Researcher: The target is a Clp protease N-terminal domain-containing protein from Burkholderiales.

Target sequence: MFTTLKVRWQDMRTIARLCTAAENIARAEPGSEHLVLASLELPDGSSREVFARLGLSREAFAEAIQAQFTDALGSVGLNVPPSEPEVANSAKARGMLYRAAPSGQALIQRLVHMPRRQARQPLAGADILLAVAEEQFSIAARAFARLGIRREQLAAAATQALEGQPA

Starting minibinder sequence: STEEYLKKFEEEVKKLTNITSTAALILKLMGIIVIRSGEPPIAFRVLEKISKKDIVLNPEEVVDLFDEVMEEEEKQ

In silico complex, binder last:
């Protein structure tokens, strides 16, 4: 009974560890961008290998995330004439930034439902990045795009890192 | 039935106020796994333990409660 459950359990524990680290980074509900950063902390090391293959640092990715917020606020503020007090406009701009679909919960569900390549191959940090490569409009996807990384490049680097993982 | 257990479990998760939204998602997903594996009482005992906590639980703490309940069931 519990043997099959134990195999799936290890992947769920990895996902829970990832989520806890991402919550600590975000200090709120994490998005997929925070799950990417948290994946770099996983002990298997494969997310760090993906970043190395792409020539990326954690710091560069964190800066690209921050740039998404700066650009989004500029776009909203520059093209909409103010009709209300400046404090209310700022709160609305921040609210508009945070109304995007919860990319973090969507990513978590994809990780849980990800086809297992082999029963003996545990979920690794590079699996998180492979799943993120499916994202088109998330803060994480736009951060990679800002850094010149196409989704296909991300997926290929993640696949290569997974091929290097021990069974 | 399994579907009746799953619906009841999800409804009970929605009532919880002492877990993060991410922890609630982990709870739902692990509860589905456990219920579909033929062990609904484990999932509902975890819910009971969560409802008695007076702190906000993170995702790893939810997993720890599942481990605790499973270990208790193995001793039975």
């Amino acid at each position: 009974m519990f043997t099959t459950l134990k195999v799936r359990w290890q992947d769920m524990r990895t996902i829970a560890r990832l989520c806890t680290a991402a919550e600590n980074i975000a200090r709120a509900e994490p998005g997929s961008e925070h799950l990417v950063l948290a994946s770099l902390e996983l002990p298997d090391g494969s997310s760090r290998e993906v970043f190395a293959r792409l020539g990326l640092s954690r710091e560069a990715f964190a800066e690209a995330i921050q740039a998404q917020f700066t650009d989004a606020l500029g776009s909203v503020g520059l093209n909409v004439p103010p009709s209300e007090p400046e404090v209310a406009n700022s709160a609305k701009a921040r609210g508009m930034l945070y109304r995007a679909a919860p990319s973090g919960q969507a990513l978590i569900q994809r990780l849980v439902h990800m086809p297992r390549r082999q029963a003996r191959q545990p979920l690794a940090g590079a699996d998180i990045l492979l799943a993120v490569a499916e994202e088109q409009f998330s803060i994480a996807a736009r951060a990679f795009a800002r850094l010149g990384i196409r989704r296909e490049q991300l997926a290929a680097a993640a696949t290569q890192a997974l091929e290097g993982q021990p069974a | 039935s399994t579907e009746e257990y799953l619906k009841k479990f999800e409804e009970e998760v929605k009532k919880l106020t002492n877990i993060t939204s991410t922890a609630a998602l982990i709870l739902k997903l692990m509860g589905i796994i456990v219920i579909r594996s033929g062990e609904p009482p484990i999932a509902f005992r975890v819910l009971e333990k969560i409802s008695k906590k007076d702190i906000v639980l993170n995702p790893e703490e939810v997993v720890d409660l599942f481990d605790e309940v499973m270990e208790e069931e193995e001793k039975q």

Modeller: Every structure and binding outcome here comes from computation, not from experiment.

Researcher: The first trial edits the binder with T22W, V34Y, D64Q and D67E. Does it gain or lose affinity?

Modeller: It loses a great deal of predicted affinity. In binder helix 2, W22 reaches beyond target C19 to P30, I108 and their neighbours, but Y34 only grazes target W9. In helix 4, Q64 gives up the salt bridge to target R13, while E67 keeps its own but loses the hydrogen bond to W9. These losses may outweigh the extra packing. The starting design remains the parent sequence, the best so far.

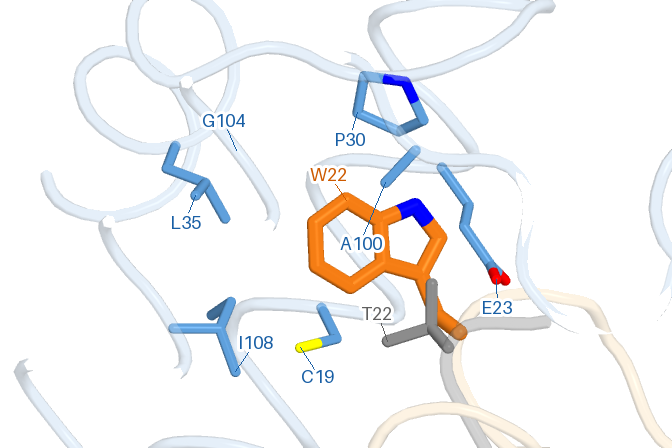
T22W is shown near target C19, E23, P30 and I108, with the old side chain gray, the new one orange and target residues blue. Dashes in these pictures mark polar contacts in a single prediction; the description keeps to bonds found in a majority of the models.

Researcher: What verdict would you give L29T, N58D, P59I and V63S?

Modeller: Unfavourable; predicted binding falls sharply. Binder P59 rests against target A16, C19, T20 and E23, whereas I59 keeps only C19 and E23. S63 leaves target R13 and D58 leaves target T20, though T29 adds target I108. The pose shifts, and binder T20 loses its hydrogen bond to target E23. Proline's compact ring may suit this spot better than a branched chain.

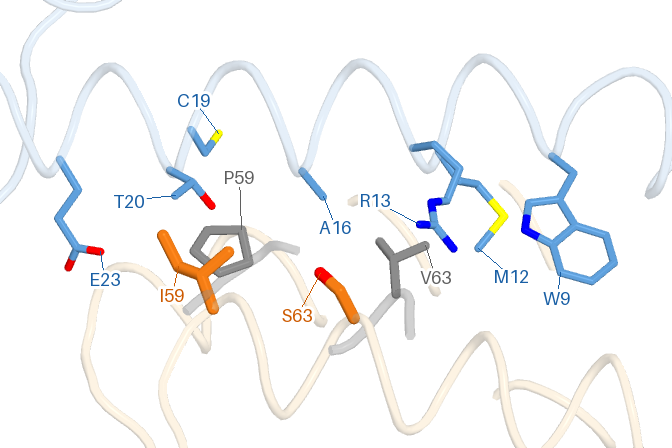
P59I and V63S are shown with target R13, A16, C19, T20 and E23.

Researcher: Do I26F, N58S, F66L and D67Y reduce affinity?

Modeller: Yes, the predicted reduction is large. Binder F26 trades target M12 for I15, A16 and C19, and S58 lets go of target T20. Y67 still touches target W9 but has neither the hydrogen bond to it nor the salt bridge to R13. Binder positions 30, 34 and 66 all lose W9, so uncovering that large aromatic ring is a plausible cost.

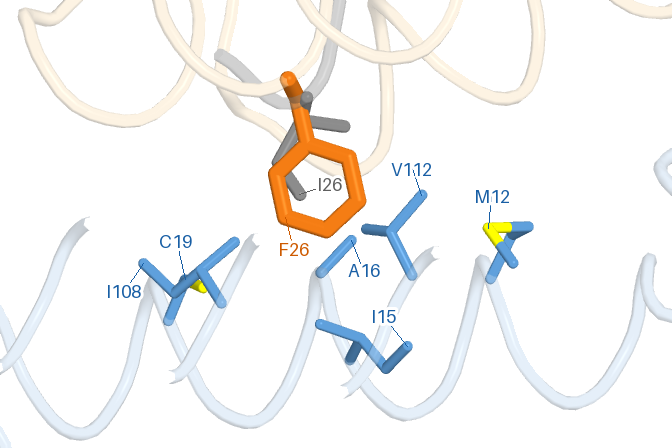
I26F is shown with target M12, I15, A16 and C19.

Researcher: Does V34F, E60D, D67N and E74Q gain or lose against the parent sequence?

Modeller: It loses heavily in the prediction. Binder E60 lies along target A16, R17 and T20; the shorter D60 swaps these for a salt bridge to R13. Neutral N67 loses the polar bonds to target W9 and R13, F34 comes off W9, and Q74 stays on target F2. The pose moves, again breaking binder T20's bond to target E23. A new salt bridge does not appear to repay all that.

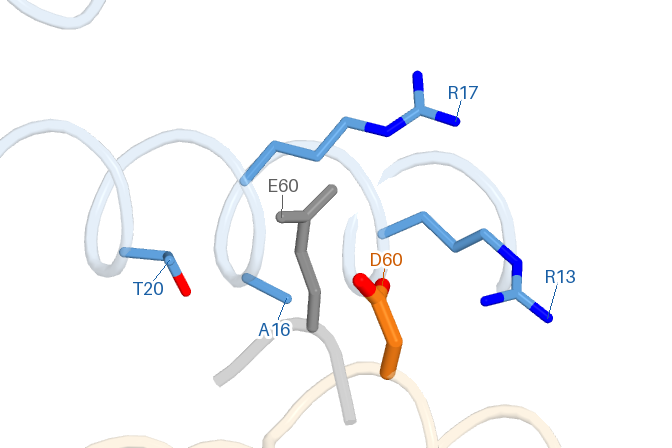
E60D is shown with target R13, A16, R17 and T20.

Researcher: What is your verdict on L25I, I26H, M30L and D64T?

Modeller: Strongly unfavourable, as modelled. Binder I25 holds target Q105 and I108 but loses Q109, T64 drops the R13 salt bridge, and L30 keeps W9 and M12. H26 adds contacts, including a hydrogen bond to the target's A16 backbone. Placing a polar ring beside greasy M12 and I15 may cost more than that bond returns, though no edit is isolated.

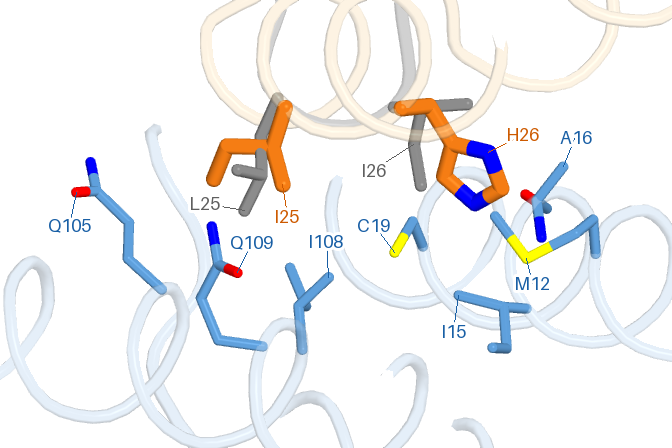
I26H and L25I are shown with target M12, I15, A16, Q105, I108 and Q109.

Researcher: Would S21L, A23E and I26V lower affinity?

Modeller: Yes, severely, by prediction; the model cannot place this binder reliably. In the parent sequence, S21 hydrogen-bonds to target E29, A23 skims target E23, and I26 meets target M12. Leucine cannot make that side-chain bond, and the new glutamate might repel target E23, but without a dependable structure these are guesses.

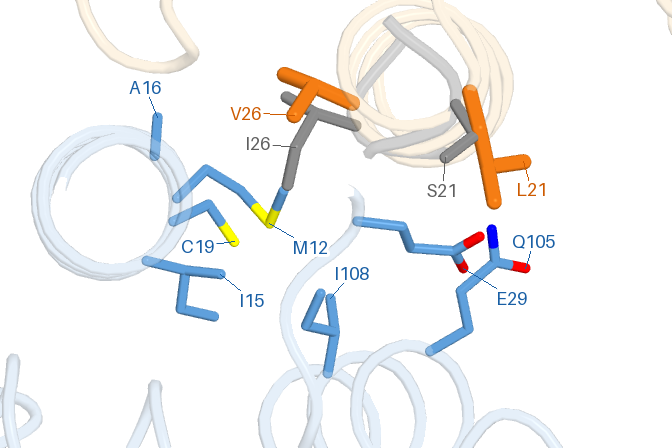
S21L and I26V are laid onto the earlier design's pose, near target M12, C19 and E29.

Researcher: Do K14G, S21P, I33L and E39F gain or lose affinity?

Modeller: They gain predicted affinity, and this becomes the parent sequence. In a binder loop, E39 hardly reaches the target, whereas F39 lies against its M1, F2 and L5. L33 keeps target R8 and exchanges M12 for L5. P21 leans on target E29 in place of serine's hydrogen bond, and position 14 stays off the interface. Covering the target's hydrophobic N-terminal patch is a likely benefit, but the credit belongs to the set.

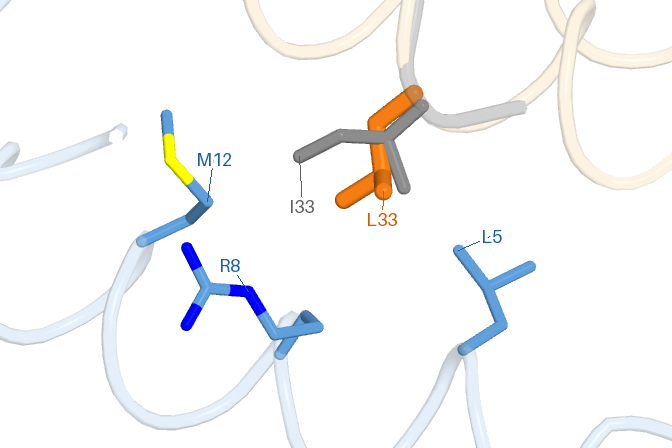
I33L is shown with target L5, R8 and M12.

Researcher: How do you judge L25H, V34Y, P59R and E73V?

Modeller: Unfavourable; predicted binding drops steeply, and no trustworthy complex emerges. The parent sequence has L25 on target Q105 and I108, V34 on W9, and P59 in the patch around C19, while E73 makes no lasting contact. Polar or bulky replacements at these packing sites could disrupt the fit.

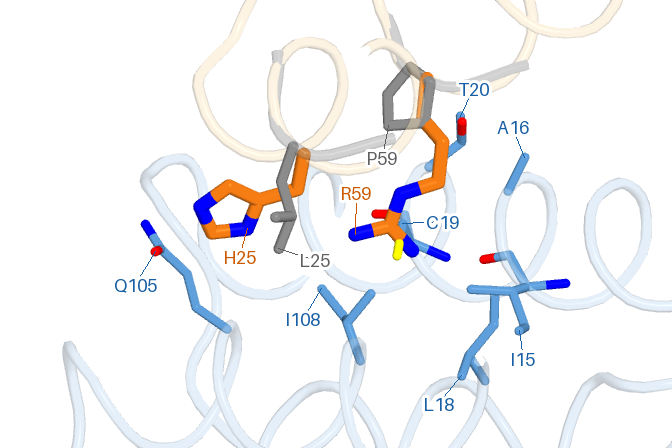
P59R and L25H are laid onto the earlier design's pose, near target A16, C19, T20, Q105 and I108.

Researcher: Do L25V, F39L, N58E and P59D reduce affinity?

Modeller: Yes, modelled affinity is far lower. The shorter V25 loses target Q105 and I108, and L39 keeps only target F2. E58 loses target T20, and D59 merely brushes it. Binder T20 and E60 also lose their hydrogen bonds. Thinner packing probably hurts, as may extra negative charge near target E23.

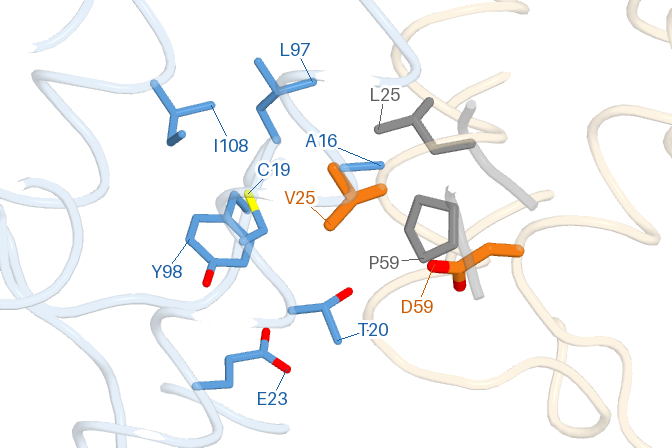
P59D and L25V are shown with target C19, T20, E23, L97 and I108.

Researcher: Is affinity gained or lost with K15F, T22M and A24R?

Modeller: Gained, in the prediction, so these edits join the parent sequence. M22 keeps threonine's contacts with target C19 and E23, extends to P30 and Q105, and adds a backbone hydrogen bond with E23. Binder L29 also picks up target M12. Methionine's long, flexible chain plausibly fills this site well. Positions 15 and 24 have no stable target contact before or after, though they could matter indirectly.

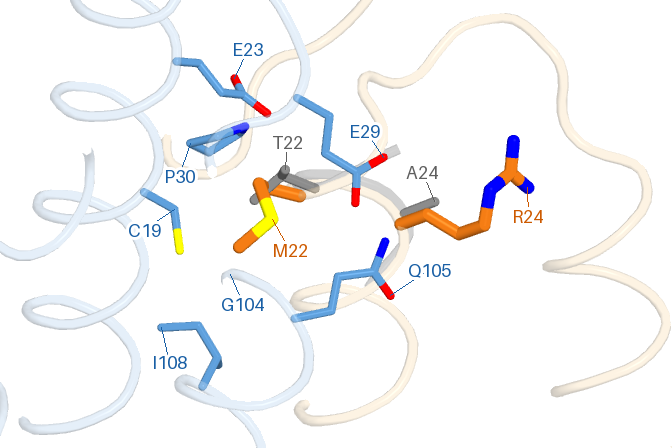
T22M and A24R are shown with target C19, E23, P30 and Q105.

Researcher: What verdict goes to T20Y, L25I, D67R and M70I?

Modeller: Unfavourable; computed binding is much weaker. Binder Y20 loses the hydrogen bond to target E23, I25 loses target I108, and I70 keeps target F2 but leaves W9. R67 touches W9 without hydrogen-bonding, and puts a positive charge where aspartate paired with target R13. A new salt bridge from binder E74 to target K6 seems too little compensation.

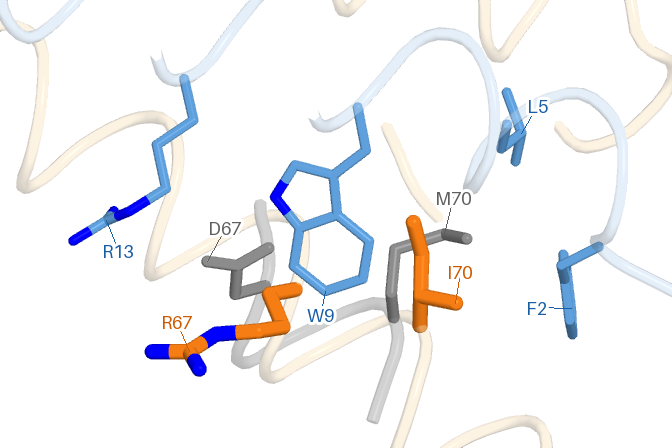
M70I and D67R are shown with target F2, L5, W9 and R13.

Researcher: Do Y5D, P21S, V46A and L65I reduce affinity?

Modeller: No, predicted affinity stays about the same, and the parent sequence is kept. S21 restores the hydrogen bond to target E29, while the other edited positions remain off the interface. Binder S37 gains target L5, and M22 loses its backbone bond. Serine and proline both look acceptable at the start of helix 2.

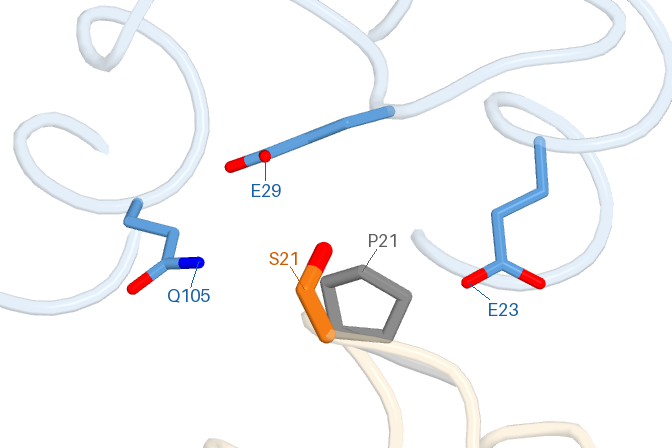
P21S is shown with target E23, E29 and Q105.

Researcher: Does the variant with L33V, V34L, P59H and E60L gain or lose?

Modeller: It loses much of its predicted affinity. V33 gives up target L5, which L34 picks up alongside W9. H59 hydrogen-bonds to target A16 and T20 but abandons C19 and E23, and L60 loses target T20. Binder T20 and P21 detach from target E23 and E29. The new bonds seem to come at the expense of the surrounding fit.

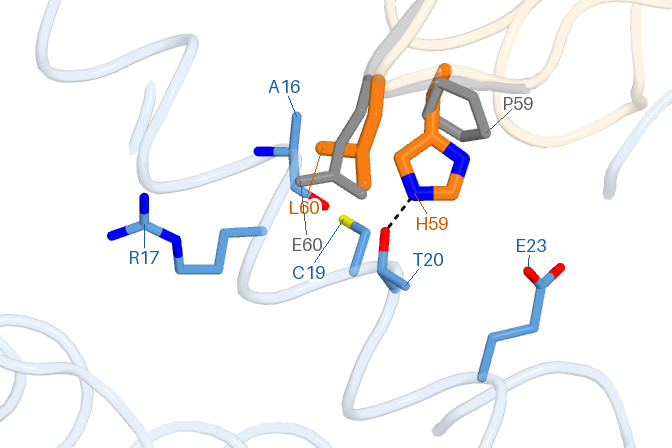
P59H and E60L are shown with target A16, R17, C19, T20 and E23, with the old binder laid onto the new pose.

Researcher: And your verdict on P21R, M22Y, I26L and L33D?

Modeller: Very unfavourable by prediction, with no credible bound arrangement. The edits replace binder residues touching target E29, C19, M12 and L5, respectively. Rigid tyrosine may not fit where methionine does, and aspartate is a poor partner for L5, but the cause stays uncertain.

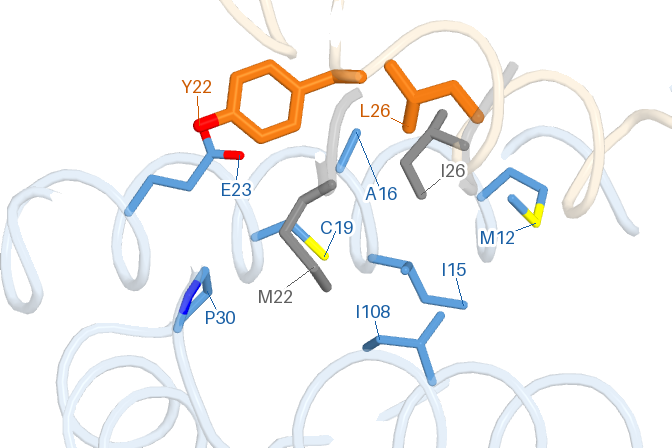
M22Y and I26L are laid onto the earlier design's pose, near target M12, C19, E23 and P30.

Researcher: Do F39L, N58F and D67E reduce affinity?

Modeller: Yes, predicted affinity falls, though less drastically than in the other losses. L39 slips off target F2, and both F58 and binder E60 lose target T20. E67 again keeps the salt bridge to target R13 but not the hydrogen bond to W9, suggesting that aspartate's shorter reach suits making both.

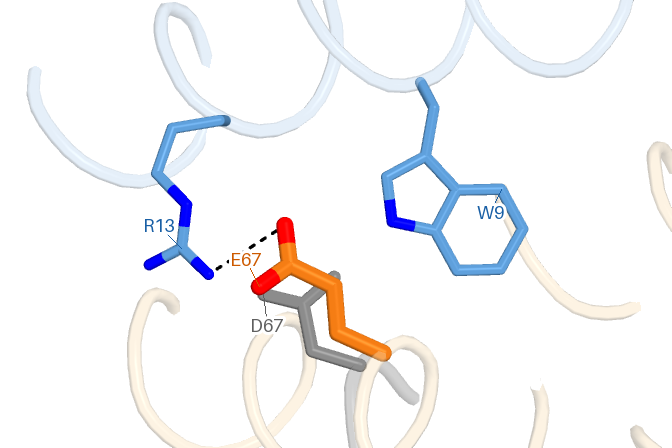
D67E is shown with target W9 and R13.

Researcher: Which design is best overall?

Modeller: The one carrying K14G, K15F, S21P, T22M, A24R, I33L and E39F. It is predicted to bind better than the start, with a confidently modelled interface.

Final sequence: STEEYLKKFEEEVGFLTNITPMARLILKLMGILVIRSGFPPIAFRVLEKISKKDIVLNPEEVVDLFDEVMEEEEKQ

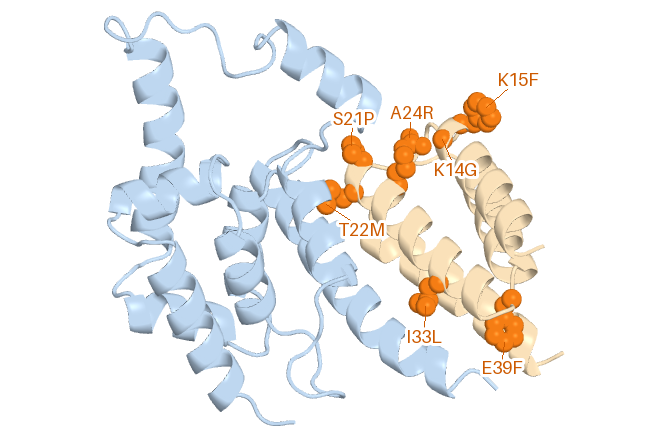
The final complex is shown with the target pale blue, the binder pale orange and side chains that differ from the start as orange spheres.

Researcher: What does this target want from a binder?

Modeller: Edits always come in groups, so single-position preferences are inferences. The predictions favour a hydrophobic face on binder helix 2: flexible M22 by target C19 and P30, L25 on Q105 and I108, I26 and L29 on M12, and L33 on L5 and R8. Binder M30, V34, F66 and M70 surround target W9, and aromatic F39 covers F2.

Among polar contacts, they favour binder D67 linking target W9 and R13, binder T20 bonding to target E23, and probably the D64 salt bridge. Binder N58, compact P59 and E60 hold the area around target T20, and position 21 accepts proline or serine.

They disfavour sets that replace P59 or D67, shorten or rebranch L25, enlarge V34, or put polar groups on the hydrophobic face. Extra contacts seem to help only when the existing fit survives.